The starting design is a nanobody that lies across a patch of helix, loop and strand on a bacterial thioredoxin. All structures and binding outcomes here come from computer prediction, not from laboratory measurement.

Target: MAENSATVAVTDDSFNQDVLSSSTPVLVDFWATWCGPCKMVAPVLEEIASEKAGDLKVAKIDVDANPATARDFQVVSIPTLILFKDGQPVKRIVGAKGKAALLREIADDLG

Starting nanobody: DVQLQASGGGSVQAGGSLRLSCVASQNLDDFLSMGWYRQVPGSQRERVALIAARFIVYAGSVEGRFTISRDNAKNSIYLQMNNLKPEDSAVYYCRAGDFRSYWGQGTQVTVSS

This is the structural model for those sequences.
Amino acid sequence: MAENSATVAVTDDSFNQDVLSSSTPVLVDFWATWCGPCKMVAPVLEEIASEKAGDLKVAKIDVDANPATARDFQVVSIPTLILFKDGQPVKRIVGAKGKAALLREIADDLG
Amino acid sequence: DVQLQASGGGSVQAGGSLRLSCVASQNLDDFLSMGWYRQVPGSQRERVALIAARFIVYAGSVEGRFTISRDNAKNSIYLQMNNLKPEDSAVYYCRAGDFRSYWGQGTQVTVSS
Repeated sequence: MAENSATVAVTDDSFNQDVLSSSTPVLVDFWATWCGPCKMVAPVLEEIASEKAGDLKVAKIDVDANPATARDFQVVSIPTLILFKDGQPVKRIVGAKGKAALLREIADDLG
Repeated sequence: DVQLQASGGGSVQAGGSLRLSCVASQNLDDFLSMGWYRQVPGSQRERVALIAARFIVYAGSVEGRFTISRDNAKNSIYLQMNNLKPEDSAVYYCRAGDFRSYWGQGTQVTVSS
């Protein structure tokens, strides 16, 4: 049995290296284990991460275990996705969305 | 409308120092990130230094030599550049934003050997 995940778990301590310092755009999922809609978004993010490998990195950060980063970027509800390019937040997507909707939201920023 | 005005560029001998300044038309707390980029003709702009919330990020080529800072009372972002090298010669741009990017006009830095 092979375990395969295209998304990367990040923490308050790793956020600088894994997200802000990345040369590839990073879509960051702010989530928590108690968040039902977050669970519905997770498989969509795995699909996007696999399909966009090399052009987009998808990271996940648990806001209960890592509350500082959520505060830093003014995340007040979950799920919230923030797209970072060259360390800059360029897009915020609030709430659970399907794959096509997410891809439309970020398309211009990946171009 | 957000305006950013960069200054402090100039010519300096290798090993010298310069301090760049960028004044924003509004409070720096309105931005999630701010920083400095540089560009030589024919190349893409590259990130030099960034403040994003509590994080500070430097390009590897400038780490230990350059220091980014901010002064909220003056709506200003600074880049202290020490031990300058000819390869640091470029047009330097400041950038700030919350999800939209605002760019200052460039300021030329020229380092002669």

Residues are numbered sequentially along each chain, not by an antibody scheme. The binder's CDR2 meets the target's helices, with Phe55 against Phe15, Asn16 and Leu20, and Arg54 forming salt bridges to Asp12 and Asp72. In CDR3, Phe99 lies along the target's strand residues Ile82 and Pro89 to Arg92. The binder's Ser33, Tyr37 and Arg95 hydrogen-bond to target Gln88, while its framework residues Tyr37 and Arg47 reach target Asp86. Every substitution below is in the binder, and each mutant is made from and compared with the running best.

What happens with Phe55→Leu and Phe99→Leu? The mutant is predicted to bind far more weakly, with no reliable placement on the target. Leucine stays hydrophobic but lacks the flat rings that covered target Leu20 and the strand around Pro89. Either loss could be responsible.

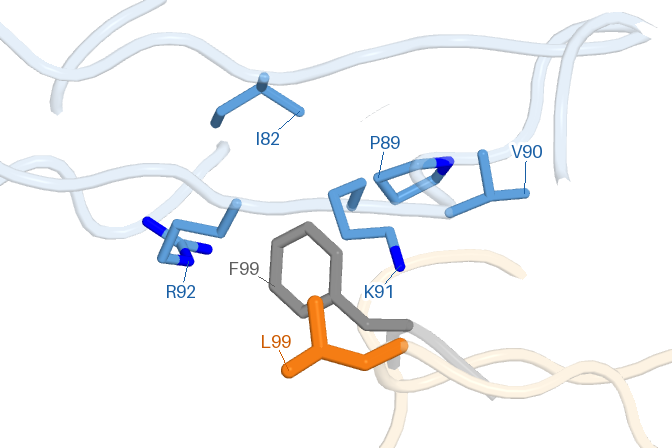
Phe99→Leu beside target Ile82 and Pro89 to Arg92, with the old side chain gray, the new one orange and target residues blue. These views use one predicted model apiece and draw its polar contacts as dashes; the text follows the consensus of the predictions, so the two can differ.

How do Asp29→Glu and Gly97→Thr fare? They are predicted to improve binding, and both enter the running best. Neither old residue had a steady contact. Glu29 in CDR1 only grazes target Gln74, while Thr97 in CDR3 hydrogen-bonds to target Gln88 and rests against Pro89. Threonine seems the likelier contributor, though the pair is not separated.

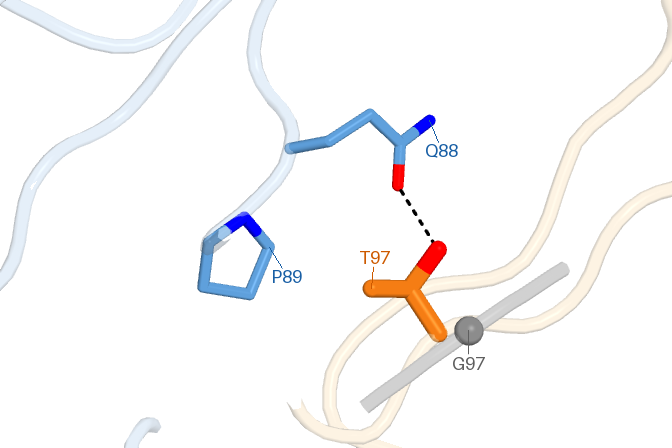
Gly97→Thr beside target Gln88 and Pro89.

What about Leu32→Asn, Leu50→Ala and Phe99→Ser? Together they are computed to be strongly unfavorable, and the complex becomes uncertain. Leu32 in CDR1 had lain against target Phe73, Gln74 and Pro89, Leu50 in CDR2 against Gly87, and Phe99 along the strand. Smaller or polar replacements probably remove too much hydrophobic surface.

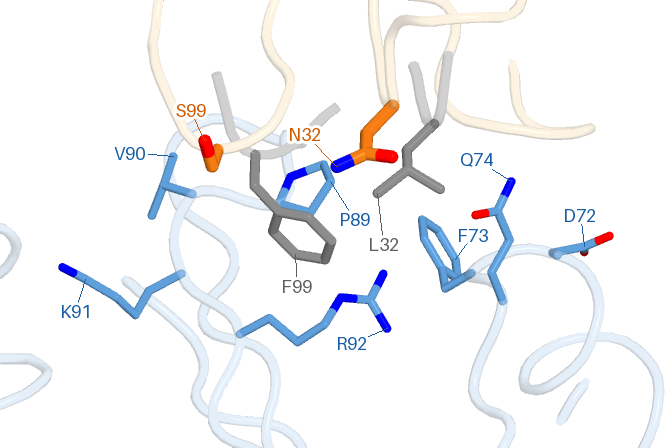
Phe99→Ser and Leu32→Asn near target Phe73, Gln74 and Pro89 to Arg92.

What comes of Asp30→Arg, Ile56→Glu and Thr97→Gly? This mutant is predicted to bind more weakly. Position 30 has no steady contact either way, and Glu56 loses the backbone hydrogen bond to target Asn16. Glycine gives up threonine's hold on target Gln88 and Pro89, a plausible cost even though binder Arg95 regains a bond to Gln88.

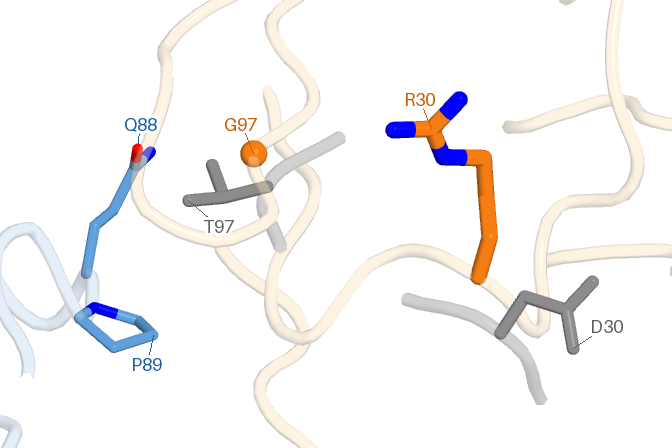
Thr97→Gly and Asp30→Arg, with target Gln88 and Pro89.

How does the design respond to Phe55→Leu with Arg95→Asn? The pair is predicted to impair binding. Leu55 keeps target Leu20 but no longer reaches Phe15 or Asn16, suggesting that this site wants a larger side chain. Asn95 hydrogen-bonds to target Gln88, as binder Ser101 now does, but Ser33 loses its own bond there.

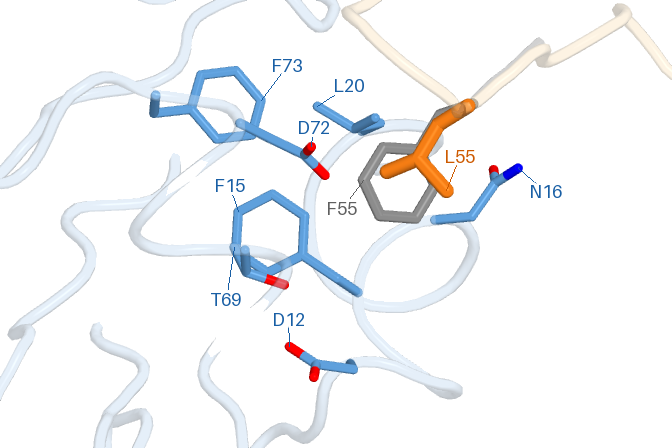
Phe55→Leu among target residues including Phe15, Asn16 and Leu20.

What do Leu32→Ile and Thr97→Gly do? They are computed to be unfavorable. Isoleucine, branched closer to the backbone, keeps target Phe73 and Gln74 but misses Pro89, and glycine again has no steady contact. Both substitutions uncover the proline, which may explain the result.

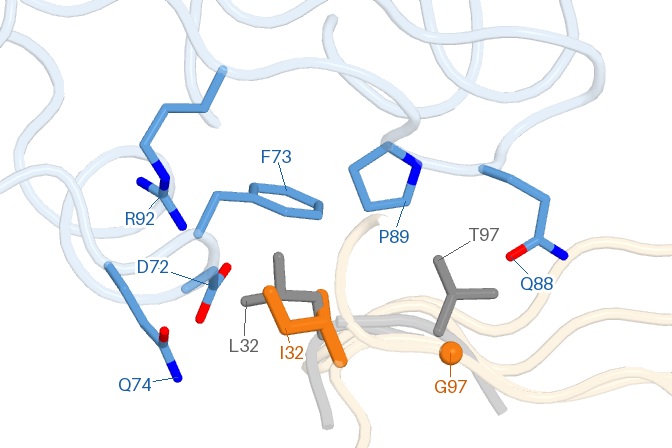
Leu32→Ile and Thr97→Gly near target Phe73, Gln74, Gln88 and Pro89.

What is the effect of Ile56→Thr with Phe99→Asp? The mutant is predicted to bind much more weakly, and no dependable complex emerges. Position 56 had bonded to target Asn16 through its backbone, which threonine could also do. Suspicion falls more on aspartate, a short charged group replacing the ring beside target Ile82 and Pro89.

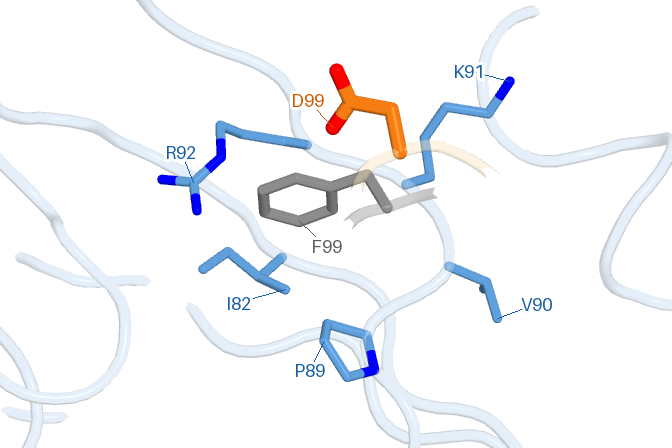
Phe99→Asp beside target Ile82 and Pro89 to Arg92.

And Ser33→Thr on its own? It is predicted to bind more tightly and becomes the running best. This CDR1 residue keeps its hydrogen bond to target Gln88 and gains contact with Pro89. The extra methyl group apparently adds nonpolar contact without displacing the hydroxyl.

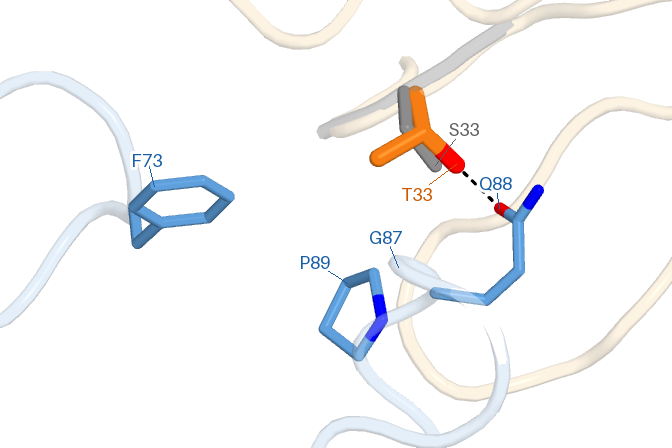
Ser33→Thr near target Phe73, Gly87, Gln88 and Pro89.

How do Phe55→Met and Phe99→Ile compare? They are predicted to impair binding. Methionine reaches the same target residues as the ring did, Phe15, Asn16 and Leu20, though perhaps less snugly. Ile99 still follows the target strand from Pro89 to Arg92 but falls short of Ile82.

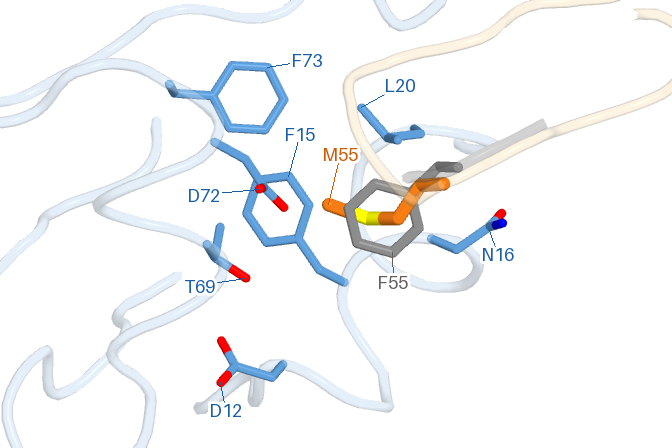
Phe55→Met among target residues including Phe15, Asn16 and Leu20.

What follows from Thr33→Leu, Ala53→Arg and Arg54→His? The combination is computed to be unfavorable. Leu33 adds contact with target Phe73 but cannot hydrogen-bond to Gln88, and Arg53 only brushes Arg71 and Asp72. His54 hydrogen-bonds to target Asp72 but lacks arginine's salt bridges to it and Asp12. The framework's hold on target Asp86 also loosens, so several losses may contribute.

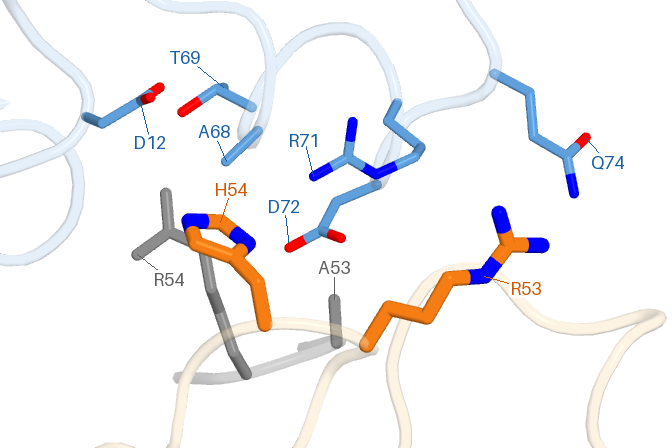
Arg54→His and Ala53→Arg near target Asp12, Ala68, Arg71 and Asp72.

What does Thr33→Asn do alone? It is predicted to impair binding severely. Asparagine still touches target Gln88 and Pro89, but its hydrogen bond goes to the Gly87 backbone instead of Gln88, and binder Tyr37 sits less closely on target Asp86. Polarity alone seems insufficient here, and a short hydroxyl side chain appears to fit better.

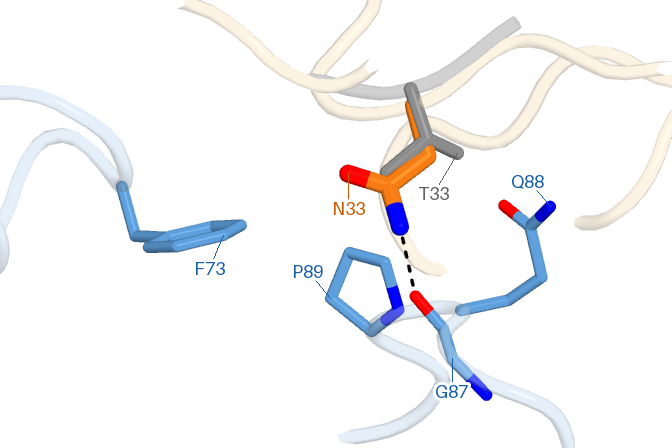
Thr33→Asn near target Phe73, Gly87, Gln88 and Pro89.

Where do Phe55→Tyr and Val57→Asn lead? Predicted binding is essentially unchanged, and neither is kept. Tyr55 preserves the ring's contacts and hydrogen-bonds to target Thr69 and the Asp12 backbone, while binder Arg54 loses its bond to Thr69. Asn57 turns glancing contacts into hydrogen bonds with target Asn16 and Ser21. Such bonds may merely replace those made with water.

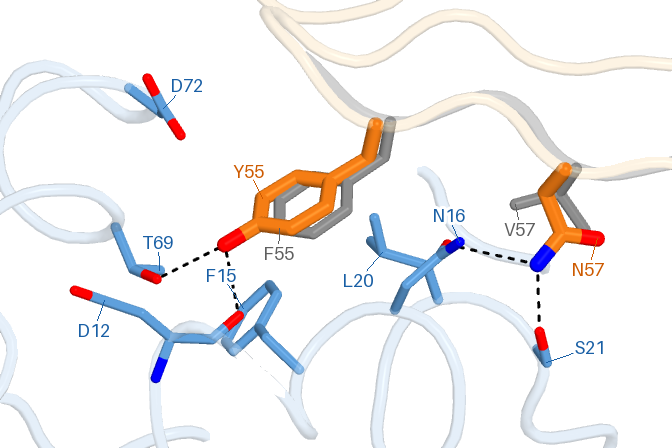
Phe55→Tyr and Val57→Asn near target Asp12, Asn16, Leu20, Ser21 and Thr69.

What about Leu32→Arg, Thr33→Val and Thr97→Ile? The mutant is predicted to bind far more weakly, and its position on the target is unresolved. Both hydroxyls that bonded to target Gln88 disappear, and a charge replaces the leucine beside Phe73 and Pro89. No one substitution can be singled out.

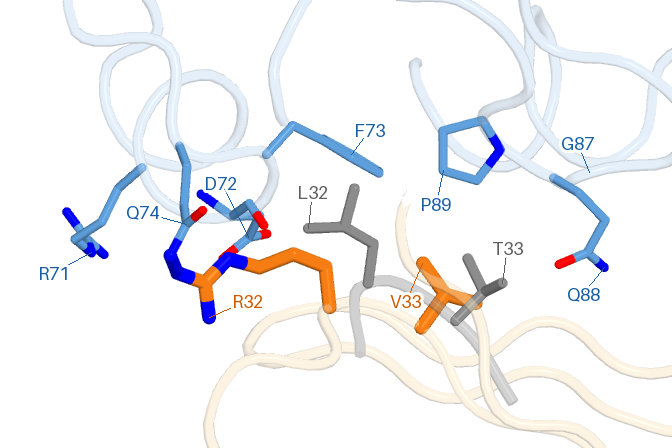
Leu32→Arg and Thr33→Val near target Phe73, Gln74, Gln88 and Pro89.

How does Thr97→Ser fare by itself? It is computed to be unfavorable. Serine hydrogen-bonds to the backbone of target Pro89, but loses threonine's bond to Gln88 and its close fit against both residues. The missing methyl group probably helped fill this space.

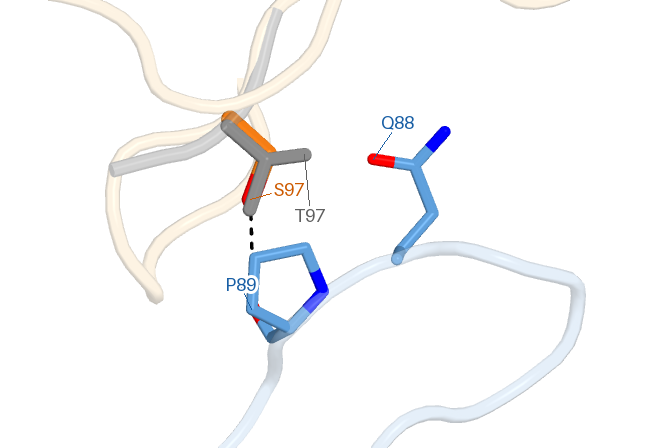
Thr97→Ser beside target Gln88 and Pro89.

What happens with Leu32→Ile, Arg95→Ser and Phe99→Tyr? They are predicted to impair binding greatly. Ile32 keeps leucine's partners, and Ser95 hydrogen-bonds to target Gln88 while binder Thr33 stops doing so. Tyr99 bonds to the backbone of target Phe73 but loses Val90. These modest shifts do not readily explain so large a drop.

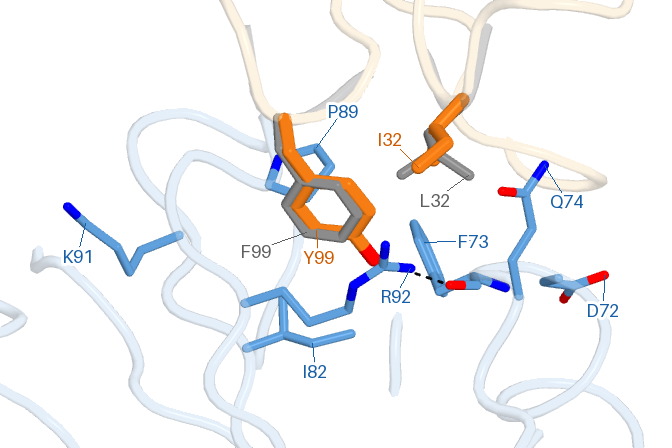
Phe99→Tyr and Leu32→Ile near target Phe73, Gln74, Ile82, Pro89 and Arg92.

What comes of Leu50→Gln and Phe99→Thr? The pair is computed to be highly unfavorable, leaving no trustworthy model of the complex. Polar side chains replace the leucine against target Gly87 and the ring along the strand. Threonine is probably too small to cover that surface, though glutamine may share the blame.

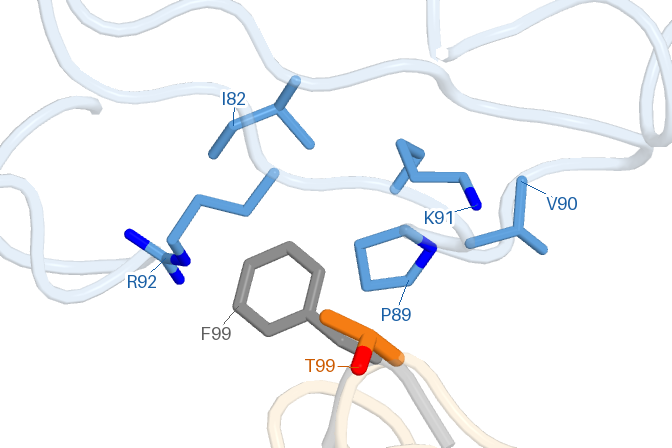
Phe99→Thr beside target Ile82 and Pro89 to Arg92.

How do Ile56→Val and Phe99→Leu do together? This mutant is predicted to bind much more weakly. Val56 restores a backbone hydrogen bond to target Asn16, which had faded to a light touch. Leu99 keeps target Pro89 to Arg92 but, like isoleucine, misses Ile82, again suggesting that the ring's reach matters.

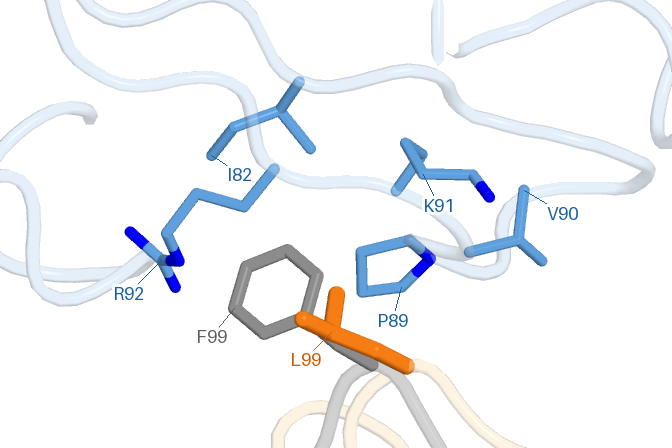
Phe99→Leu beside target Ile82 and Pro89 to Arg92.

What is the effect of Ala53→Phe? It is predicted to impair binding. The ring in CDR2 meets only target Asp72, as alanine did, and binder Tyr37 loses its close contact with target Asp86. Extra hydrophobic bulk seems to gain nothing beside a charged carboxylate.

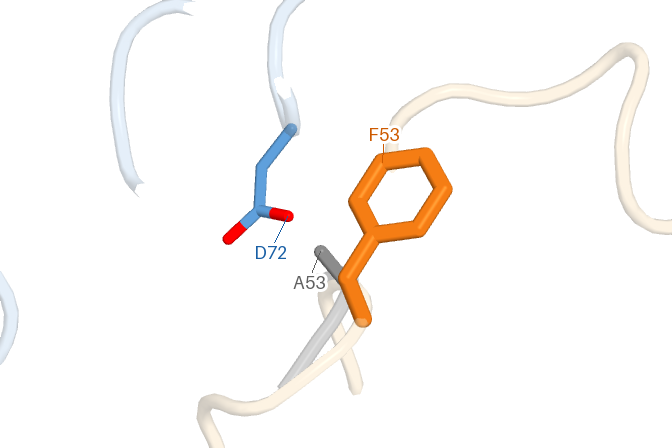
Ala53→Phe beside target Asp72.

And what of Phe55→Trp, Ile56→Thr and Thr97→Val? The mutant is predicted to bind more tightly and becomes the running best. Trp55 rests on target Asn16 and Leu20 without reaching Phe15, and Thr56, like isoleucine, only skims Asn16. Val97 stays against target Gln88 and Pro89 without a hydrogen bond. Binder Val57 settles onto target Ser21, while Arg54 lets go of Asp12. The larger ring or threonine's nonpolar lookalike may help, but the contacts do not settle which.

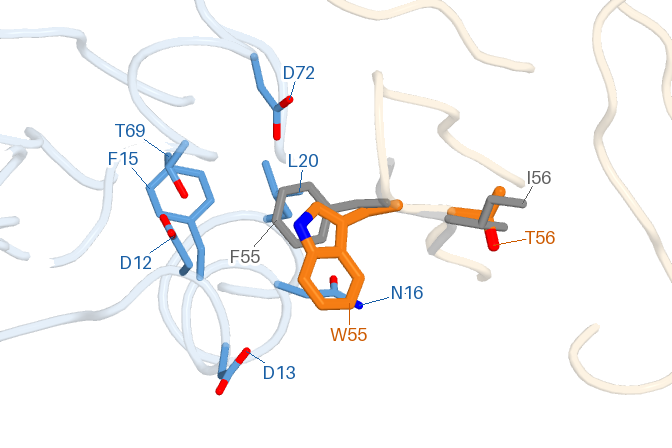
Phe55→Trp and Ile56→Thr near target Asp12, Phe15, Asn16 and Leu20.

This is the best design overall, predicted to bind far more tightly than the start through a confidently modelled interface. It carries Asp29→Glu, Ser33→Thr, Phe55→Trp, Ile56→Thr and Gly97→Val.

Final nanobody: DVQLQASGGGSVQAGGSLRLSCVASQNLEDFLTMGWYRQVPGSQRERVALIAARWTVYAGSVEGRFTISRDNAKNSIYLQMNNLKPEDSAVYYCRAVDFRSYWGQGTQVTVSS

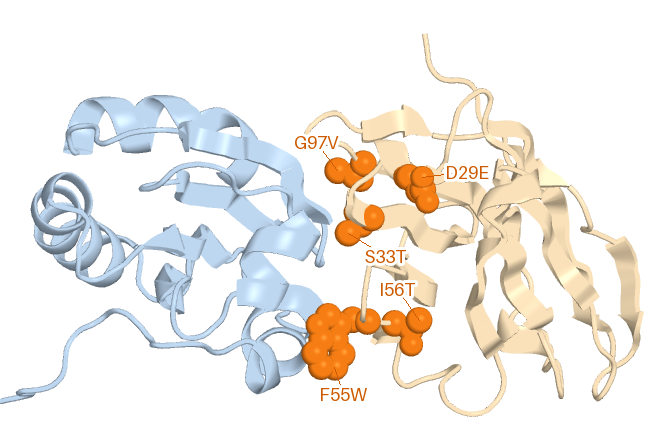
The final complex, with the target pale blue, the binder pale orange and side chains that differ from the start as orange spheres.

For this target, the predictions favor short, branched side chains around its Gln88 and Pro89: threonine at binder position 33, supplying both hydroxyl and methyl, and valine or threonine at 97. They favor phenylalanine at 99, spanning target Ile82 and Pro89 to Arg92. Every mutant replacing it fares worse, although each also carries other substitutions. An aromatic ring at binder position 55 suits target Asn16 and Leu20. The best design also retains Leu32 and Leu50 for nonpolar contact, Arg95 against target Gln88, Arg54 paired with target Asp72, and Tyr37 and Arg47 holding target Asp86.

The predictions argue against asparagine at binder position 33, glycine or serine at 97, a bulky ring at 53, and small or polar replacements for the hydrophobic contacts. Extra hydrogen bonds alone bring no dependable predicted gain, and a close fit to the target's surface appears to count for more.